# Designing an antibody Fv against a Bacteroidota glyoxalase/bleomycin resistance protein/dioxygenase superfamily protein

Target sequence: MFQAVQIRIARPTLRLEALAKFYQMGLGMVLTGQFSDHDGYDGIMLGMPDNKIHLEFTSHTNLKQKDLPRPTKEHLLVLYFDNPANYQKATNRLRGLNCHPVSPENPYWEGKSETYEDPDGWRVVLFNGVFG

Starting Fv, with each chain numbered sequentially: VH: QVQLQQSGPELVKPGVSVKISCKASGYFFTNFKIYWVKQRPGQGLEWIGWIKLGSGETKYNEKFKGKATLTADTSSSTASMQLSSLTSEDSAVYFCARGLQLGLRYWGQGTSVTVSS VL: DIVLTQSPASLAVSLGQRATISCRASESVEDDGDIYINWYQQKPGQPPKLLIYRDSILRSGIPARFSGSGSRTDFTLTINPVEADDVATYYCQQSLKLPLTFGSGTKLEIK

The two are predicted to dock like this:
């Protein structure tokens, strides 16, 4: 039985403010924490309203461009929407920030979804529907 | 929103001391470095030092050791700088700023200090 | 201390044209491929405003007409096209070594 009660996905960045704009202002995630120079780290934490899943972006004093993780076009964060109006609001917000969809690598995502790249090139799929 | 609010302008005589405050707000997190920067009229910017609000740890530009003393009050999220034995060379605008290796991102509005006889 | 020398001290540029501001460091501000130069804009009566950090990373919310480039000791801030709102003094700043140091500034004017 899976007994974990929260999921955190974390990755380093040199672009904290840009990522905050994309995920908070674009996707509507809730800013649940922010810190500066905590043992050399700046960071932000962005979550869903129930705080069961959140993202953490960090930048350490010693972080180098060469040490940033590099996504493939198939490293995806998939967000499912059970309400077409809420799906449309999310895609409209991203377009309002001048974020435009890209072609998905796996054609499975065509038709009911739009794929976007965050400021570090990591892909987020907004899917108009639910799984299962 | 991160905000840094500095105390008001100071007009003082040579030889006295002045204390400038910088109150930080707008975050869940408490352990920030506050940087202090001097700007004389028509001149560039000089880094004075920094202080960590959470611990009170400091680092000074050697140029300002003995002139500037940095303190912090963690419960009010306020950093302060005391300038001692003021001379005309200390007349400047003093900024507090918050930042890291990724640049000084947030700045207070500046505090003008004028030293005149 | 790392000394930053900016040129020119003042620059007049027509609206819509390109402005180029130079910053030279007395020693390398590069560490393992990363460059520790930041650029600030300051208007009279206001604090400095961060435009660019790590040489070339544009701060979120800053217009794309601002860009930075350079290597080791020689860096440039480019404004293209120049707009009326860009009238200000621009400072480079290094963050590789303490003490943190700033360039002497470049005043941009519209001619």

All structures and effects on binding described here are computational predictions, not measurements.

## Heavy-chain F29H and light-chain D31S

Predicted affinity falls sharply when heavy-chain F29H is combined with light-chain D31S. In the starting design, Phe29 of CDR-H1 rests against the target's Phe35 and His38, while Asp31 of CDR-L1 forms a salt bridge with the target's Lys64. Histidine offers a smaller, more polar ring, and serine has no charge to pair with lysine. Either change could be responsible, and the mutant cannot be placed reliably on the target. The starting sequence remains the working design.

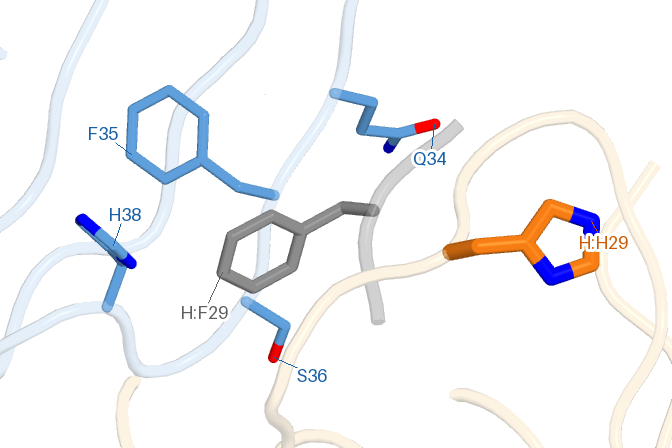
Heavy-chain F29H, overlaid on the earlier pose near target Gln34, Phe35, Ser36 and His38, with the old side chain gray, the new one orange and target residues blue. Here and below, any dashes link polar atoms that lie close in one sampled model; some don't hold up in repeat predictions, and the text doesn't count them.

## Heavy-chain K33F and light-chain I57L

Heavy-chain K33F with light-chain I57L also brings a large fall in predicted affinity. Lys33 of CDR-H1 makes a salt bridge with the target's Asp37, which phenylalanine cannot replace. Ile57 of CDR-L2 lies against the target's Leu14 and Arg15. Leucine is similarly hydrophobic but branches at a different carbon, so it may fit differently. With no dependable model of the complex, we cannot apportion the loss. Both mutations are dropped.

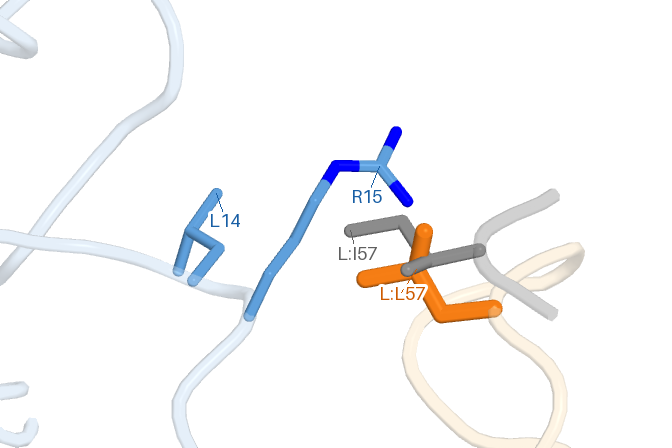
Light-chain I57L beside target Leu14 and Arg15.

## Light-chain Y36F

With light-chain Y36F, predicted affinity falls. Tyr36 of CDR-L1 only grazes the target's Thr61, Leu63 and Lys64, and the mutation removes just its hydroxyl, yet the binding geometry becomes uncertain. Such light contacts do not explain the result, although the hydroxyl might suit this partly polar surface. Tyrosine stays.

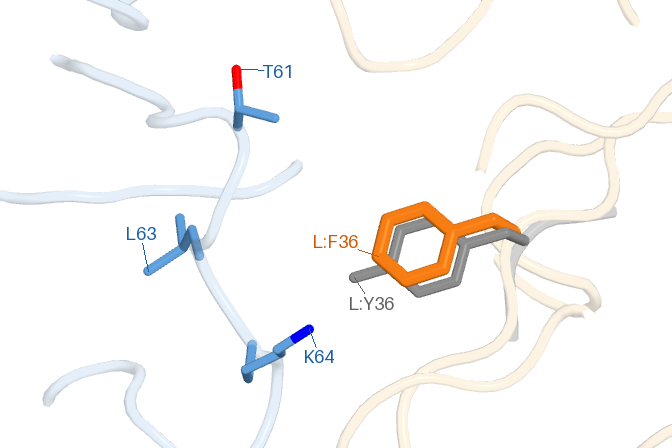
Light-chain Y36F near target Thr61, Leu63 and Lys64.

## Heavy-chain K52M and L100K

The heavy-chain mutant carrying K52M and L100K suffers a steep fall in predicted affinity. Lys52 of CDR-H2 sits at the edge of contact with the target's Asp37, and methionine removes a positive charge near that acid. Leu100 of CDR-H3 lies against the target's Asp42. A lysine there might seem complementary, but a charged group can be costly to bury unless its partner is well placed. No clear pose emerges to show which change matters, and neither is kept.

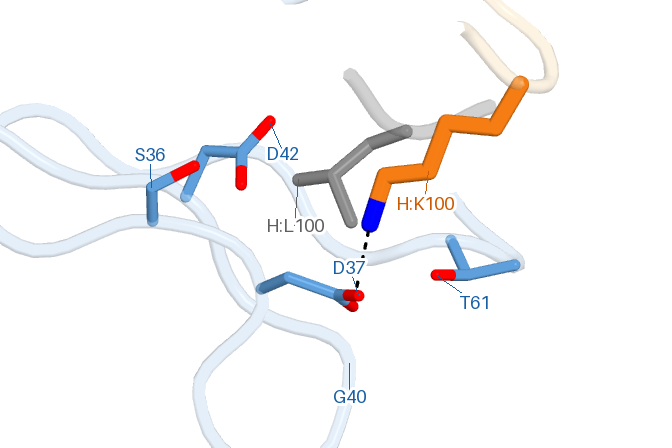
Heavy-chain L100K among target Ser36, Asp37, Asp42 and Thr61.

## Heavy-chain L100G and L102M

Pairing heavy-chain L100G with L102M makes predicted affinity fall. These CDR-H3 leucines contact the target's Asp42 and Leu14, respectively. Glycine removes the side chain at 100 and loosens the backbone, while methionine puts a more flexible hydrophobic group at 102. Lost packing or a less ordered loop could be the cause, but the modelled complex is too uncertain to say. The working design is unchanged.

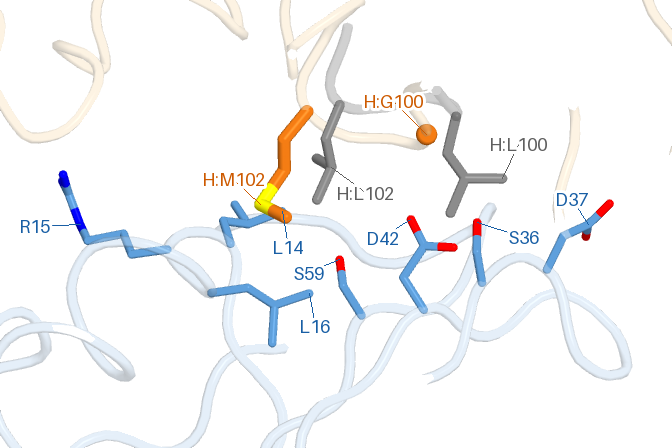
Heavy-chain L100G and L102M with target residues including Leu14, Leu16, Asp42 and Ser59.

## Light-chain Y53W

Light-chain Y53W causes predicted affinity to fall a long way. Tyr53 is a framework residue, yet it hydrogen-bonds to the backbone of the target's Leu14. Tryptophan is bulkier and holds its hydrogen-bond donor in a different place. Since the mutant has no convincing docked arrangement, we can only infer that the site needs tyrosine's size and geometry. Tyr53 is retained.

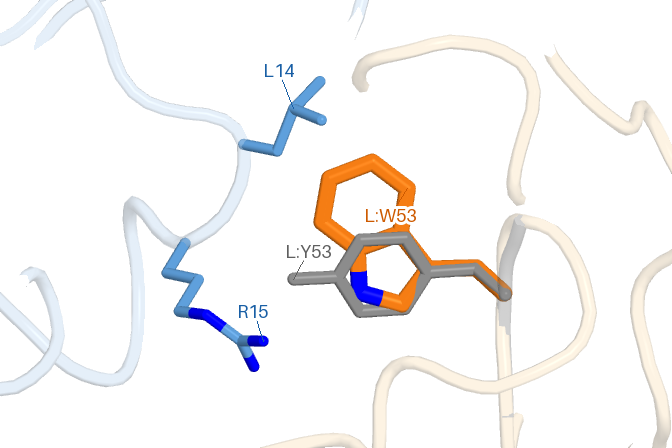
Light-chain Y53W, overlaid on the earlier pose beside target Leu14 and Arg15.

## Heavy-chain L102N

Predicted affinity rises sharply with heavy-chain L102N. Leu102 packs against the target's Leu14, whereas the smaller, polar asparagine merely brushes the target's Thr61.

The new interactions appear elsewhere. Heavy-chain Asn31 forms a backbone-to-backbone hydrogen bond with the target's Ser36, and heavy-chain Lys52 closes on the target's Asp37 to make a salt bridge. Some packing is given up: heavy-chain Gln101 against target Thr61, light-chain Asp32 against target Lys66, and light-chain Ile57 against target Arg15.

A plausible reading is that removing leucine lets the Fv settle into a better position. A residue that touches the target is not necessarily helping. This mutant becomes the working design.

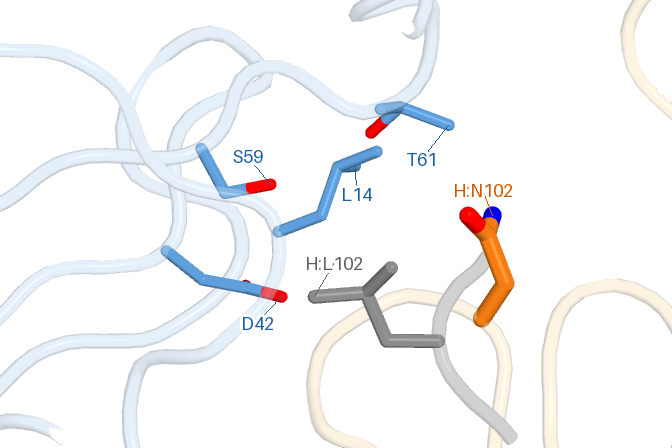
Heavy-chain L102N with target Leu14, Asp42, Ser59 and Thr61.

## Heavy-chain F32N

On this background, heavy-chain F32N leads to a fall in predicted affinity. Phe32 of CDR-H1 leans on the target's Ser36, and asparagine trades that packing for a hydrogen bond to the same residue. Meanwhile, heavy-chain Asn31 loses its backbone bond to Ser36, and heavy-chain Lys52 and Leu100 lose their packing against target Asp37 and Leu16, respectively. In this setting, the new bond apparently does not repay the surrounding losses. The working design keeps Phe32.

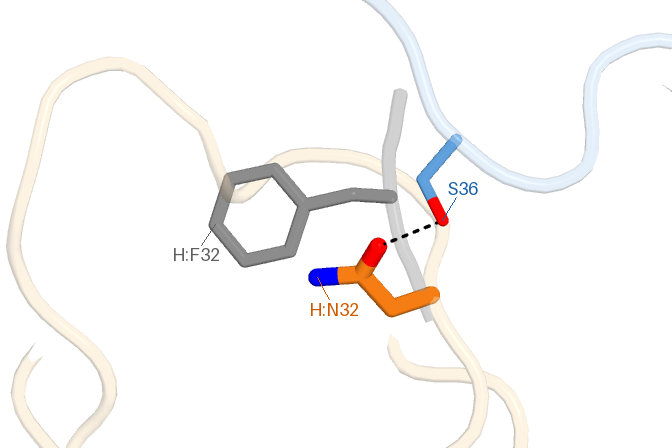
Heavy-chain F32N beside target Ser36.

## Light-chain D32L and S60R

Light-chain D32L together with S60R produces a large fall in predicted affinity. Asp32 of CDR-L1 pairs with the target's Lys66, a salt bridge that leucine cannot make. Ser60 of CDR-L2 fits against Glu17 and Ala18 in a target helix, where arginine may be too large despite the nearby negative charge. The mutant's placement is unresolved, so both explanations remain open. Neither mutation is carried forward.

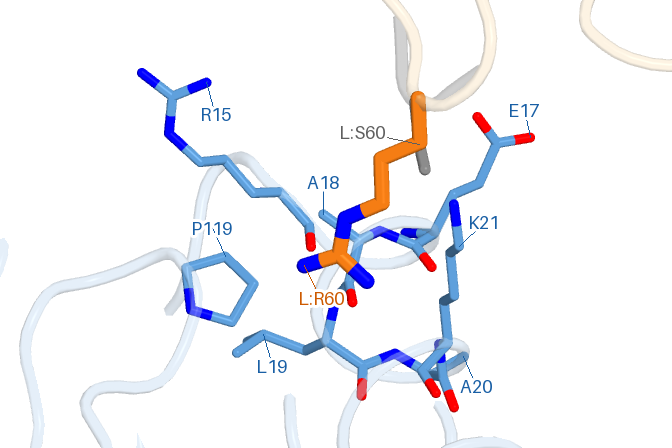
Light-chain S60R, overlaid on the earlier pose near target Arg15, Glu17, Ala18 and Lys21.

## Light-chain R59N

Predicted affinity falls for light-chain R59N. Arg59 of CDR-L2 forms a salt bridge with the target's Glu17, which the short, neutral asparagine scarcely reaches. Heavy-chain Gln101 also loses its hydrogen bonds to the backbone of target Thr13 and Leu14, and heavy-chain Asn31 loses its bond to target Ser36. Heavy-chain Phe29 gains packing against target Phe35, evidently too little to compensate. The salt bridge may help position the whole Fv, and Arg59 stays.

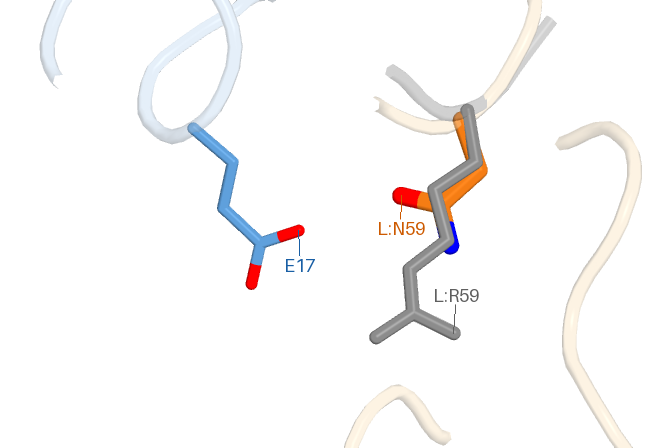
Light-chain R59N beside target Glu17.

## Heavy-chain R105H

Heavy-chain R105H makes predicted affinity rise. Arg105 of CDR-H3 both packs against the target's Glu17 and forms a salt bridge with it, while histidine makes only glancing contact. Light-chain Ile57 regains its packing against target Arg15, and heavy-chain Leu100 loses its packing against target Leu16.

These contacts do not fully explain the gain. Light-chain Arg59 already pairs with Glu17, so another arginine may add little while crowding the site. Salt bridges to the same acid need not be equally valuable. His105 joins the working design.

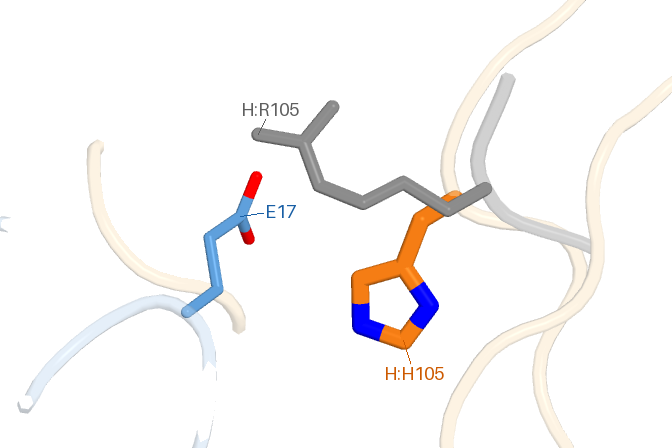
Heavy-chain R105H beside target Glu17.

## Heavy-chain F32N and Y106W

When heavy-chain F32N is combined with Y106W, predicted affinity rises. Position 32 now makes only marginal contact with the target's Ser36, as either phenylalanine or asparagine. In CDR-H3, Tyr106 hydrogen-bonds to the target's Glu17, and tryptophan replaces that bond with packing. Heavy-chain Leu100 recovers its contact with target Leu16, while heavy-chain Gln101 loses its bond to the backbone of target Leu14.

It is tempting to credit the broad indole ring, because F32N alone was unfavorable. That mutant still had Arg105, however, so the comparison does not isolate either change. Both mutations enter the working design.

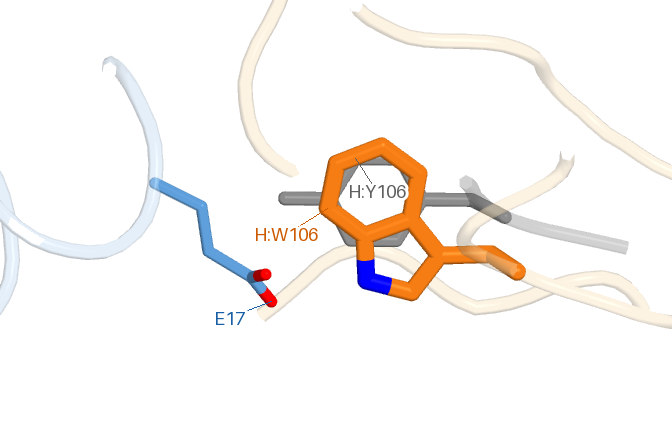
Heavy-chain Y106W beside target Glu17.

## Heavy-chain W106S

A fall in predicted affinity follows heavy-chain W106S. Tryptophan lies against the target's Glu17, whereas serine makes no lasting contact with the target. Heavy-chain His105 now packs against Glu17, and heavy-chain Gln101 regains its bond to the backbone of target Leu14, but these gains seem insufficient. The result suggests that a large ring is useful at 106, though it does not rank tryptophan against tyrosine. Trp106 is kept.

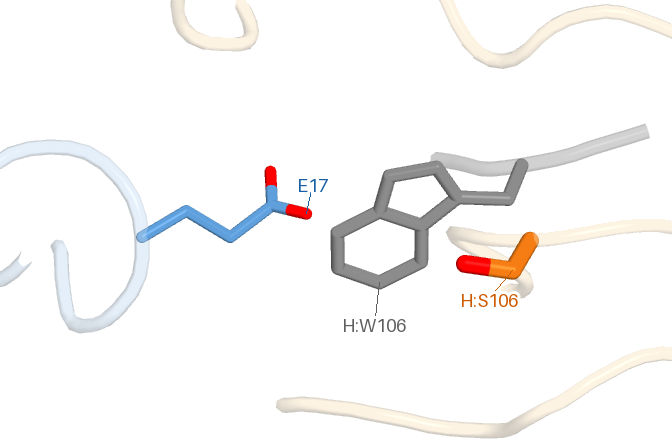
Heavy-chain W106S beside target Glu17.

## Heavy-chain N32T

Predicted affinity holds about level with heavy-chain N32T. Both asparagine and threonine only skim the target's Ser36, and new packing between heavy-chain Phe28 and target Ile44 brings no clear benefit. On this background, position 32 appears to accept either small polar side chain. The working design retains Asn32.

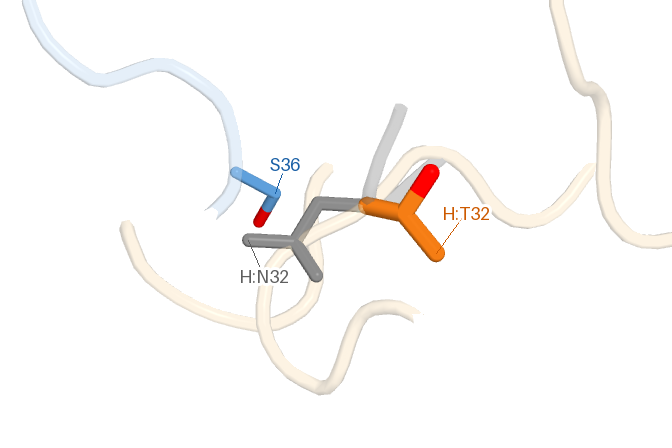
Heavy-chain N32T beside target Ser36.

## The resulting design

The best design carries heavy-chain F32N, L102N, R105H and Y106W, with the light chain unchanged. Its predicted affinity is far above that of the starting design, and its interface is modelled with confidence.

Final sequence: VH: QVQLQQSGPELVKPGVSVKISCKASGYFFTNNKIYWVKQRPGQGLEWIGWIKLGSGETKYNEKFKGKATLTADTSSSTASMQLSSLTSEDSAVYFCARGLQNGLHWWGQGTSVTVSS VL: DIVLTQSPASLAVSLGQRATISCRASESVEDDGDIYINWYQQKPGQPPKLLIYRDSILRSGIPARFSGSGSRTDFTLTINPVEADDVATYYCQQSLKLPLTFGSGTKLEIK

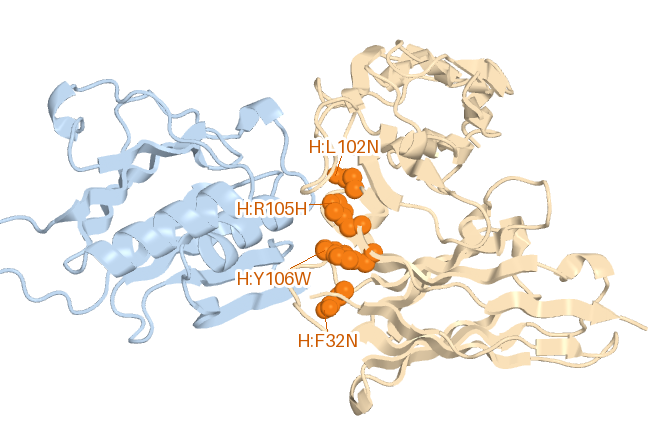
The whole final complex, with the target pale blue, the binder pale orange and side chains that differ from the start shown as orange spheres.

## What this target wants from a binder

Around the target's Thr13 to Ala18, the predictions favor a mix of backbone hydrogen bonds and close packing. Light-chain Tyr53 bonds to the backbone of Leu14, and heavy-chain Gln101 bonds to the backbone of Thr13 and Leu16, as well as to Ser59. Light-chain Ile57 covers Leu14 and Arg15, and the small light-chain Ser60 fits against Ala18. The target's Glu17 is best served by a salt bridge from light-chain Arg59, with hydrophobic packing from heavy-chain Phe29, Leu100 and Trp106.

Along the target's strand, heavy-chain Phe28, Phe29 and Thr30 make backbone hydrogen bonds with Gln34 and Ser36. Nearby, heavy-chain Tyr27 contacts the target's Gln24 and Leu31, and heavy-chain Lys52 supplies a positive charge for Asp37. At the target's Leu63 to Lys66, light-chain Asp31 and Asp32 pair with Lys64 and Lys66, while light-chain Arg54 and Asp34 bond to the backbone. These assignments rest on modelled contacts, since none of these residues was mutated alone.

The predictions favor asparagine over leucine at heavy-chain 102 and histidine over arginine at heavy-chain 105, while the effect of heavy-chain 32 seems to depend on context. They argue against replacing light-chain Tyr53 with tryptophan, removing the hydroxyl of light-chain Tyr36, exchanging light-chain Arg59 for a short neutral residue, or shrinking heavy-chain Trp106 to serine.